The target is a protein-tyrosine-phosphatase from Helicobacter.

Target sequence: MKLESTFAHLREQERVKIVFVCLGNICRSPLAEGIANALYKPHANAPKLEFSSAGTSGFHNGDPIDPRSIAIARENGIDIAHYTSKQVSLYAHSDVDLLVAMDRSNYATLIAMGFESDKIALLGDFGLDGAEVPDPYYGGADGFAKVFAMLQSGISNLLASLSYSRSGVWKRL

Starting minibinder sequence: MSPKERYLLEWYEQARDIAIRSGDPEVWRVQIGQFRQSARQIDDPELRALAYRYAAELEELLRQ

The two are predicted to dock like this:
Amino acid sequence: MKLESTFAHLREQERVKIVFVCLGNICRSPLAEGIANALYKPHANAPKLEFSSAGTSGFHNGDPIDPRSIAIARENGIDIAHYTSKQVSLYAHSDVDLLVAMDRSNYATLIAMGFESDKIALLGDFGLDGAEVPDPYYGGADGFAKVFAMLQSGISNLLASLSYSRSGVWKRL
Amino acid sequence: MSPKERYLLEWYEQARDIAIRSGDPEVWRVQIGQFRQSARQIDDPELRALAYRYAAELEELLRQ
């Protein structure tokens, strides 16, 4: 699948709404949202990007972010302590332009929930050779550092892919 | 049931329901693979065994 050609039309929009999706919205996707906000630099000749995050499960709805995710984000100058978990839904996310899944289970669940496949990407397809971002919830703190590194790399590539000018010229961030 | 076990159960139930509704063997295989991948990362042997059991239950249902 060629993600750059599939999502090229987003570069022509004035605004692009992106939601990062994992299972619980307490470990991976809140980190992705925080990293995206920290890395993003608005440009007059590129779409305005807006980021959010959600989970395929509602188990943690309203819960605070996992303290280990808060800690790794803070170590990198990123504050996500005030985020709260929410479940993705067609109603609440009807105007989202791009859903970025952390793994293939998230992807399959989004399809089954009725989201259009041409709006869904895997984070790993942005320069990570399709690698899945592992769920660190059940493991130790080392898993969160690995997840952070993968997200930072993948999101950096995602942002670069959307920074083309409206004339279609690739622009380096 | 511990919160970690309840979360794993809810994930299993969601994965099962999604796979059934899909009618697509590839969706089943994705879910089975994810549970096995997660189980390999779980340090608690009882929780790891439960995750492997959920993968096996999904595989049994696919074979039906």

All structures and binding outcomes described here are computed predictions, not experimental measurements.

The first candidate carries R6F in helix 1 of the binder, and its predicted interaction is far weaker than that of the starting design. R6 originally lies against target F59. A phenylalanine might seem a natural partner for that ring, but the variant cannot be placed on the target with confidence, so no contacts are available to explain the loss. The starting design remains the template, the best design so far and the one on which the next substitution is made.

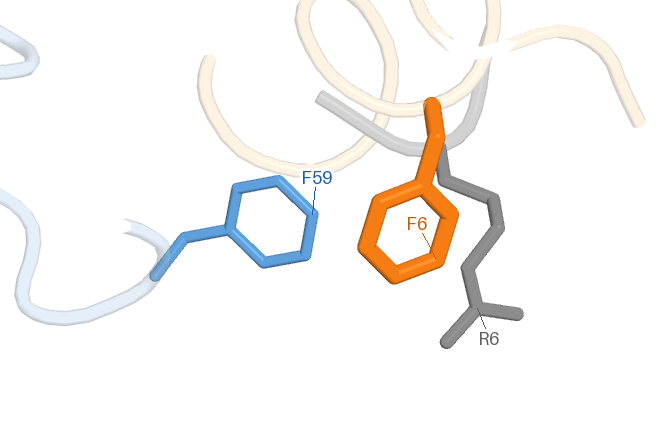
The R6F substitution beside target F59, with the old side chain in gray, the new one in orange and the target residue in blue. Only one of the repeated predictions is pictured each time, with dashes for its possible hydrogen bonds; only those that persist from model to model count as bonds in the text.

Carrying V30I in helix 2, the binder forms an interaction that is predicted to be stronger than the template's. Valine touches target R104, whereas isoleucine reaches both R104 and S105, and binder Y7 gains a contact with target Y138. The additional carbon may let the side chain cover more of this target helix. V30I is carried forward into the template.

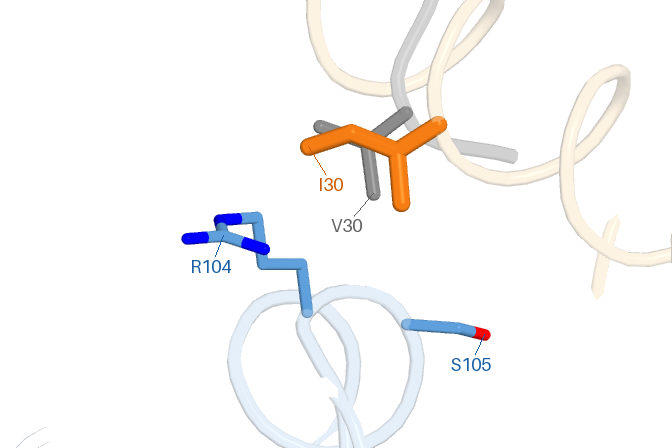
V30I, shown with target residues R104 and S105.

Introducing R21E in helix 1 produces no appreciable shift in predicted binding. Arginine and glutamate alike only graze target A112, and the contact between binder Y7 and target Y138 disappears without evident cost. Tolerance of a charge reversal suggests that this peripheral position contributes little electrostatically. The template keeps R21.

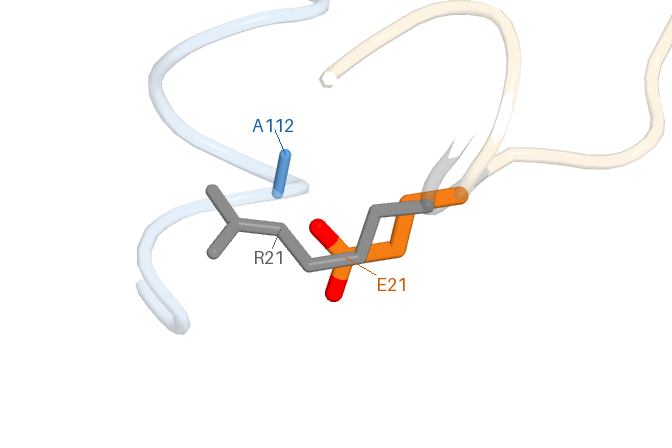
R21E, shown with target residue A112.

With K4Q in helix 1, the candidate is expected to be a weaker binder than the template. Like lysine, glutamine rests on target Y137 and Y138, and the backbone hydrogen bond to Y138 persists. Binder Y7 loses its contact with target Y138, but this also happens with R21E, so the contacts do not readily explain the decline. Lysine's longer aliphatic stem or positive charge may suit the aromatic rings better than an amide does. K4 is retained.

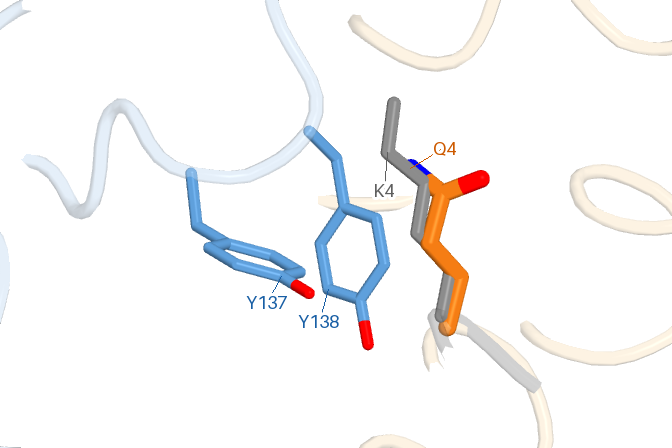
K4Q alongside target Y137 and Y138.

The modelled interaction of the I30S variant keeps roughly the strength of the template's. In helix 2, the small polar serine exchanges packing against target R104 and S105 for a hydrogen bond to target E132. Helix 1 contacts change too: binder E10 gains packing and a hydrogen bond with target S57, and binder W11 meets target Y138. Meanwhile, binder K4 no longer lies against target Y137 and Y138, and binder I18 leaves target A112. These gains and losses appear to cancel, and I30 stays.

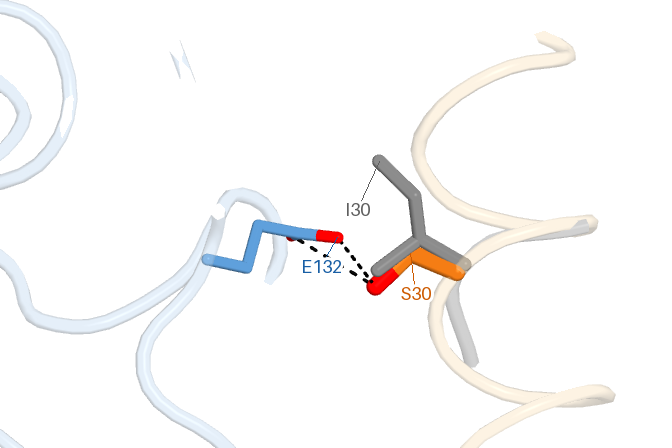
I30S with target E132, the previous binder superimposed on the new pose.

With I18V in helix 1, the binder makes a stronger computed interaction than the template. Isoleucine contacts target T109 and A112, and valine, although smaller, adds target A108. Nearby, binder Q14 gains a further hydrogen bond to target T56 and a contact with target T109. A plausible reading is that the shorter branched side chain lets helix 1 settle more snugly against this patch of small residues. The template now carries I18V/V30I.

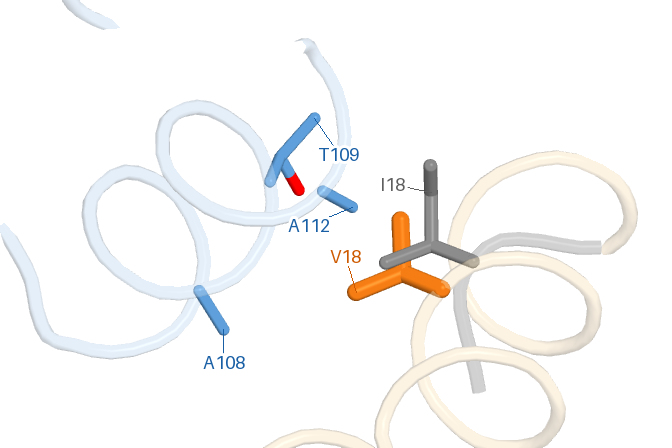
I18V with target residues A108, T109 and A112.

Introducing L8F in helix 1 brings a decline in predicted binding. Phenylalanine preserves both the packing and the backbone hydrogen bond that leucine makes with target Y138. The differences lie elsewhere, as binder Y7 gains packing against target G24 and binder V27 loses the contact it has with target A108 in the template. The larger ring may alter how the binder sits, although the local contacts show no defect. The substitution is discarded.

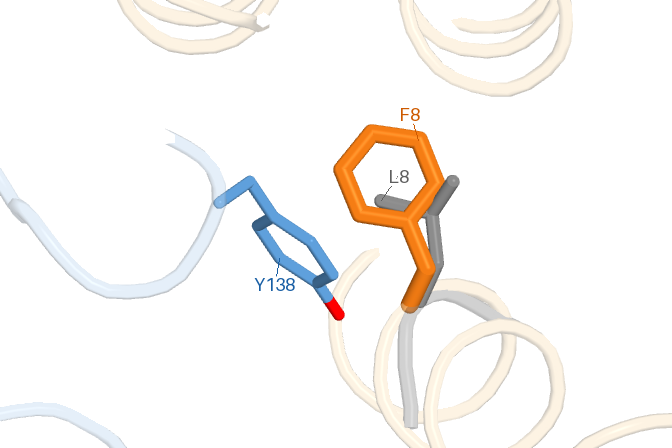
L8F next to target Y138.

Carrying I30V, which restores the original helix 2 residue, the candidate is predicted to bind about as well as the template. Valine now touches both target R104 and S105, just as isoleucine does, and binder W11 picks up target Y138. The earlier advantage of isoleucine therefore seems to depend on context: with V18 in the binder, valine suffices. The template nevertheless remains unchanged.

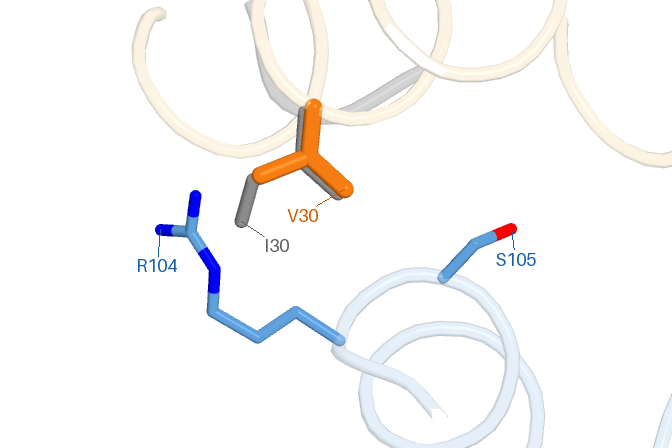
I30V alongside target R104 and S105.

The interaction made by the L8W variant loses a great deal of predicted strength against the template. Tryptophan still lies against target Y138, but the backbone hydrogen bond to that residue is lost, as is a hydrogen bond from binder Q14 to target T56. Taken with L8F, the penalty grows with ring size, which suggests that bulk here displaces helix 1 from its preferred seat. L8 is kept.

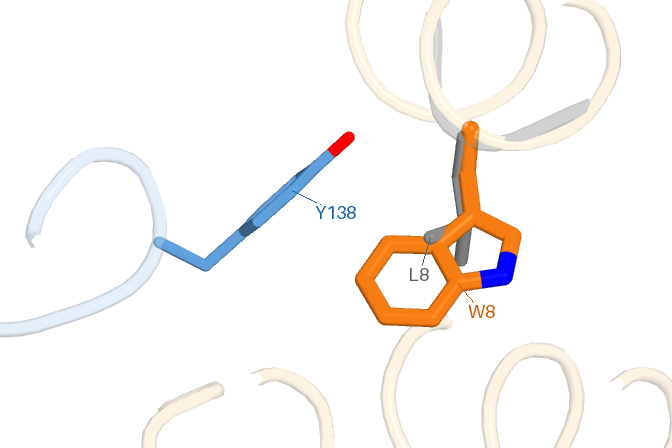
L8W, shown with target Y138.

Carrying R6K in helix 1, the binder forms a modelled interaction that approximately matches the template's. Lysine takes over arginine's contact with target F59, and binder W11 gains one with target Y138. In light of R6F, a long, flexible, positively charged side chain appears to suit this position, with no particular need for the guanidinium group. The template continues with R6.

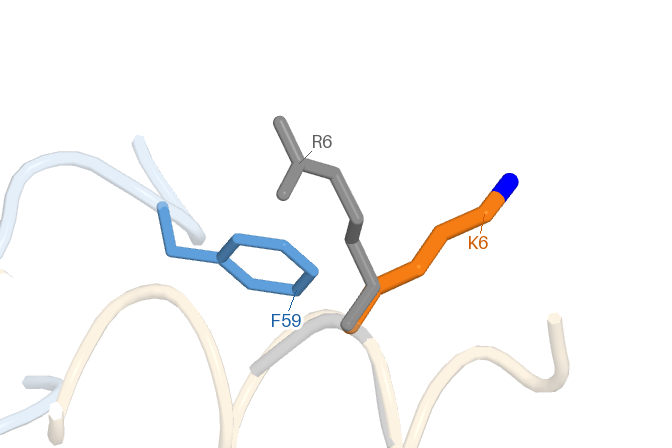
R6K next to target F59.

Introducing Q34Y in helix 2 causes a steep fall in predicted binding. Glutamine sits against target D103 and S105 and hydrogen bonds to target E132. Tyrosine touches all of these residues, but its hydrogen bonds go to target R28 and D103 instead. Further contacts appear, including a main-chain hydrogen bond between binder D43 and target Y138, while binder V27 and I30 lose target A108 and S105, respectively. The new contacts apparently fail to compensate for the missing E132 bond, the disturbed helix 2 packing or the cost of fitting a ring among charged groups. Q34 is retained.

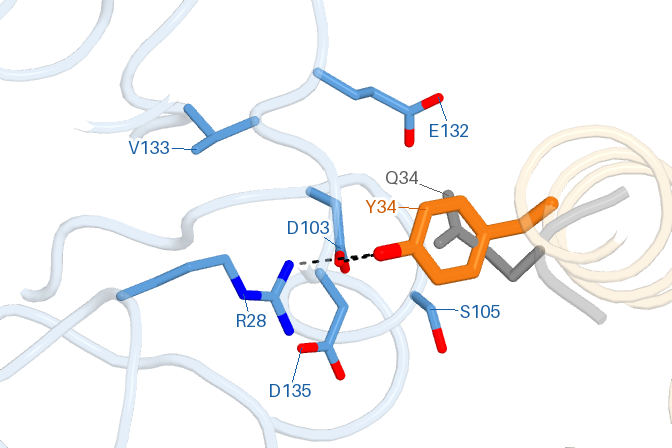
Q34Y among target residues R28, D103, S105, E132, V133 and D135.

With K4A in helix 1, the candidate is expected to bind more weakly than the template. The backbone hydrogen bond to target Y138 survives, and binder Y7 gains packing against target G24, but alanine gives up lysine's side-chain contacts with target Y137 and Y138. Since glutamine keeps those contacts and also falls short, something particular to lysine, perhaps its charge near the rings, seems to matter. Lysine stays in place.

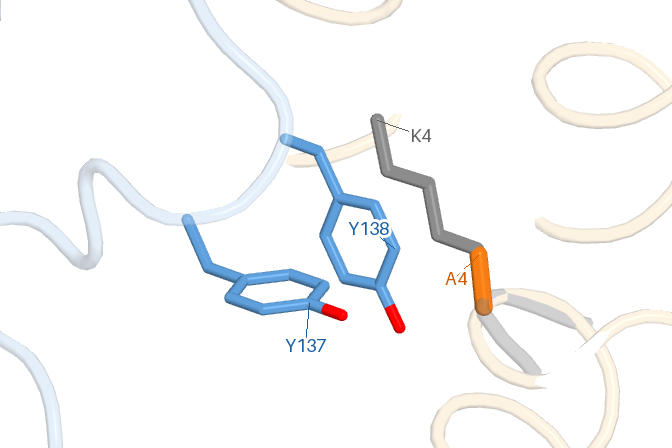
K4A with target Y137 and Y138.

The computed interaction of the I30M variant is much weaker than the template's. Methionine contacts target R104 and S105 as isoleucine does, but binder V27, a turn away on helix 2, loses target A108. Binder Y7 and E10 gain packing with target G24 and S57, respectively. These changes alone hardly explain so large a drop. Because serine, valine and isoleucine are all accommodated, methionine's greater length may be the difficulty. It is not carried forward.

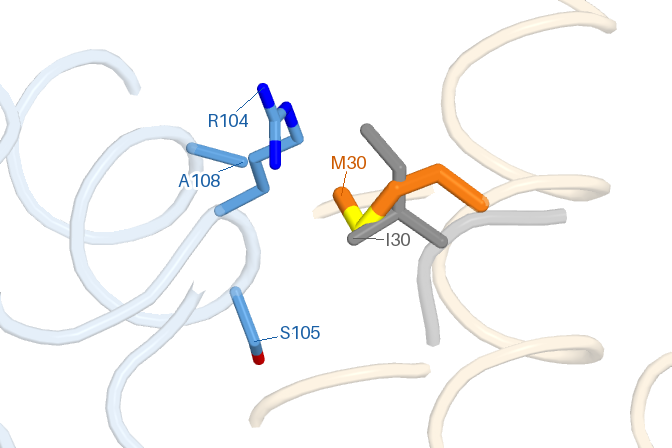
I30M with target residues R104, S105 and A108.

Carrying Q14N in helix 1, the binder forms a far weaker predicted interaction than the template. Glutamine hydrogen bonds to target T56, including its backbone, and fits against target T56 and T109. Asparagine, one methylene shorter, gives all this up and touches target L23 instead. Binder Y7 loses its hydrogen bond to target G24 and its contact with target F59, binder V18 loses target A108, and binder Y7 and W11 now engage target D135. The amide probably needs glutamine's reach to hold the helix in position. Q14 remains.

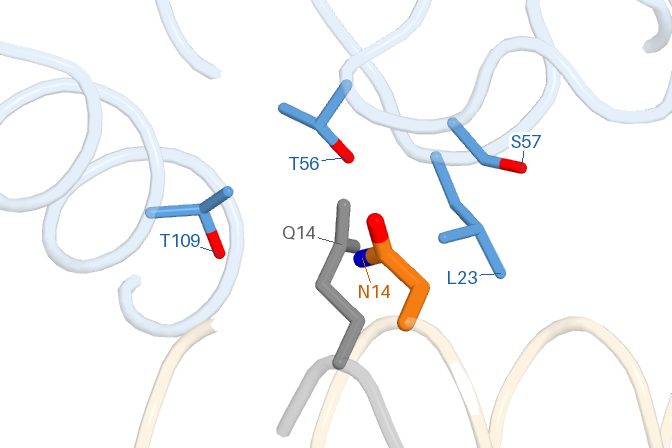
Q14N among target residues L23, T56, S57 and T109.

Introducing R21K in helix 1 leaves predicted binding essentially unchanged. In the present template, arginine donates a hydrogen bond to the backbone of target A112. Lysine, also a donor, preserves this bond and adds packing against the same residue. As with R21E, the identity of this side chain seems to matter little, and the template keeps arginine.

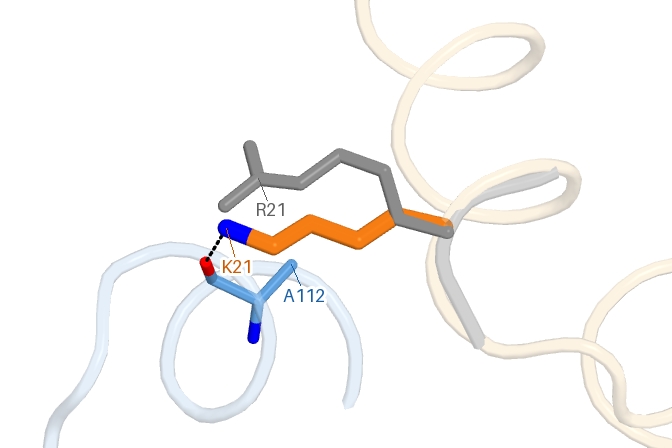
R21K beside target A112.

With W11I in helix 1, the candidate is predicted to be a weaker binder than the template. Both side chains contact target L23, and binder E10 gains a contact with target S57, so no lost partner accounts for the result. The broad indole may bury more of the nonpolar surface around target L23 than isoleucine can. W11 is retained.

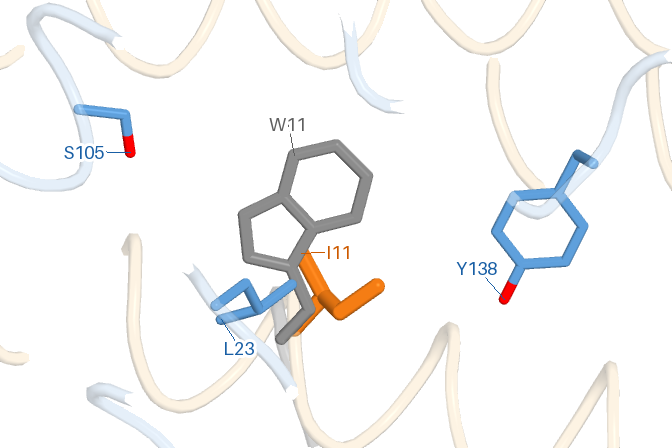
W11I with target residues L23, S105 and Y138.

The interaction made by the L47M variant, altered in helix 3, loses predicted strength against the template. Methionine keeps leucine's contact with target Y138, binder D43 gains a main-chain hydrogen bond to that tyrosine, and binder Y7 gains packing with target G24. However, binder V27 and I30 lose target A108 and S105, respectively. The same trade accompanies Q34Y, suggesting that a rearrangement around target Y138 can come at the expense of helix 2. L47 is kept.

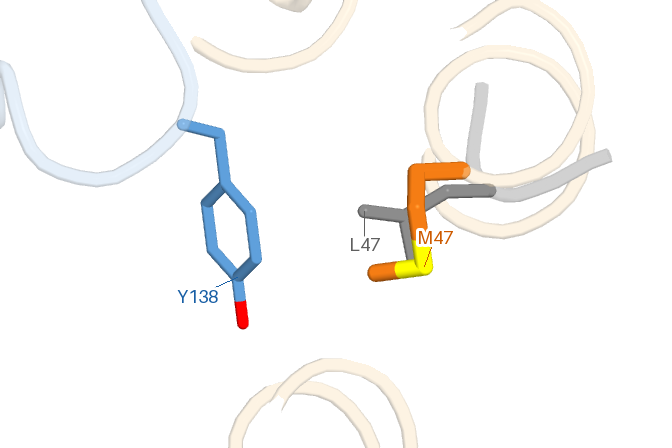
L47M next to target Y138.

The best design overall is the I18V/V30I variant, which has a confidently modelled interface and is predicted to bind far better than the starting design.

Final sequence: MSPKERYLLEWYEQARDVAIRSGDPEVWRIQIGQFRQSARQIDDPELRALAYRYAAELEELLRQ

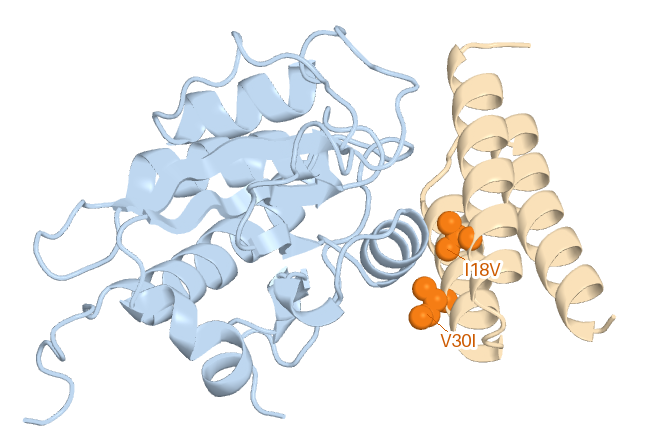
The complete final complex, with the target in pale blue, the binder in pale orange and the side chains changed by I18V/V30I as orange spheres.

For this target, the predictions favor a binder that engages the aromatic loops while fitting compactly against the target helix spanning R104 to A112. Facing that helix, binder position 18 does better with valine than isoleucine, and position 30 suits isoleucine, with valine comparable once V18 is present and serine tolerated in the I18 background. Glutamine is favored at binder positions 14 and 34, where it reaches target T56 and E132, respectively. Around target Y137 and Y138, the preferred binder residues are K4, L8 and L47. Target F59 is suited by arginine or lysine at binder position 6, and target L23 by the broad ring of binder W11. Binder Y7 also spans these loops, though its importance is untested, while position 21 accepts either charge.

The predictions disfavor the aromatic replacements tried at binder positions 6, 8 and 34, methionine at 30 or 47, and smaller side chains at 4, 11 and 14. Added bulk or new contacts alone are a poor guide, since predicted binding often falls when they come with losses elsewhere in the interface.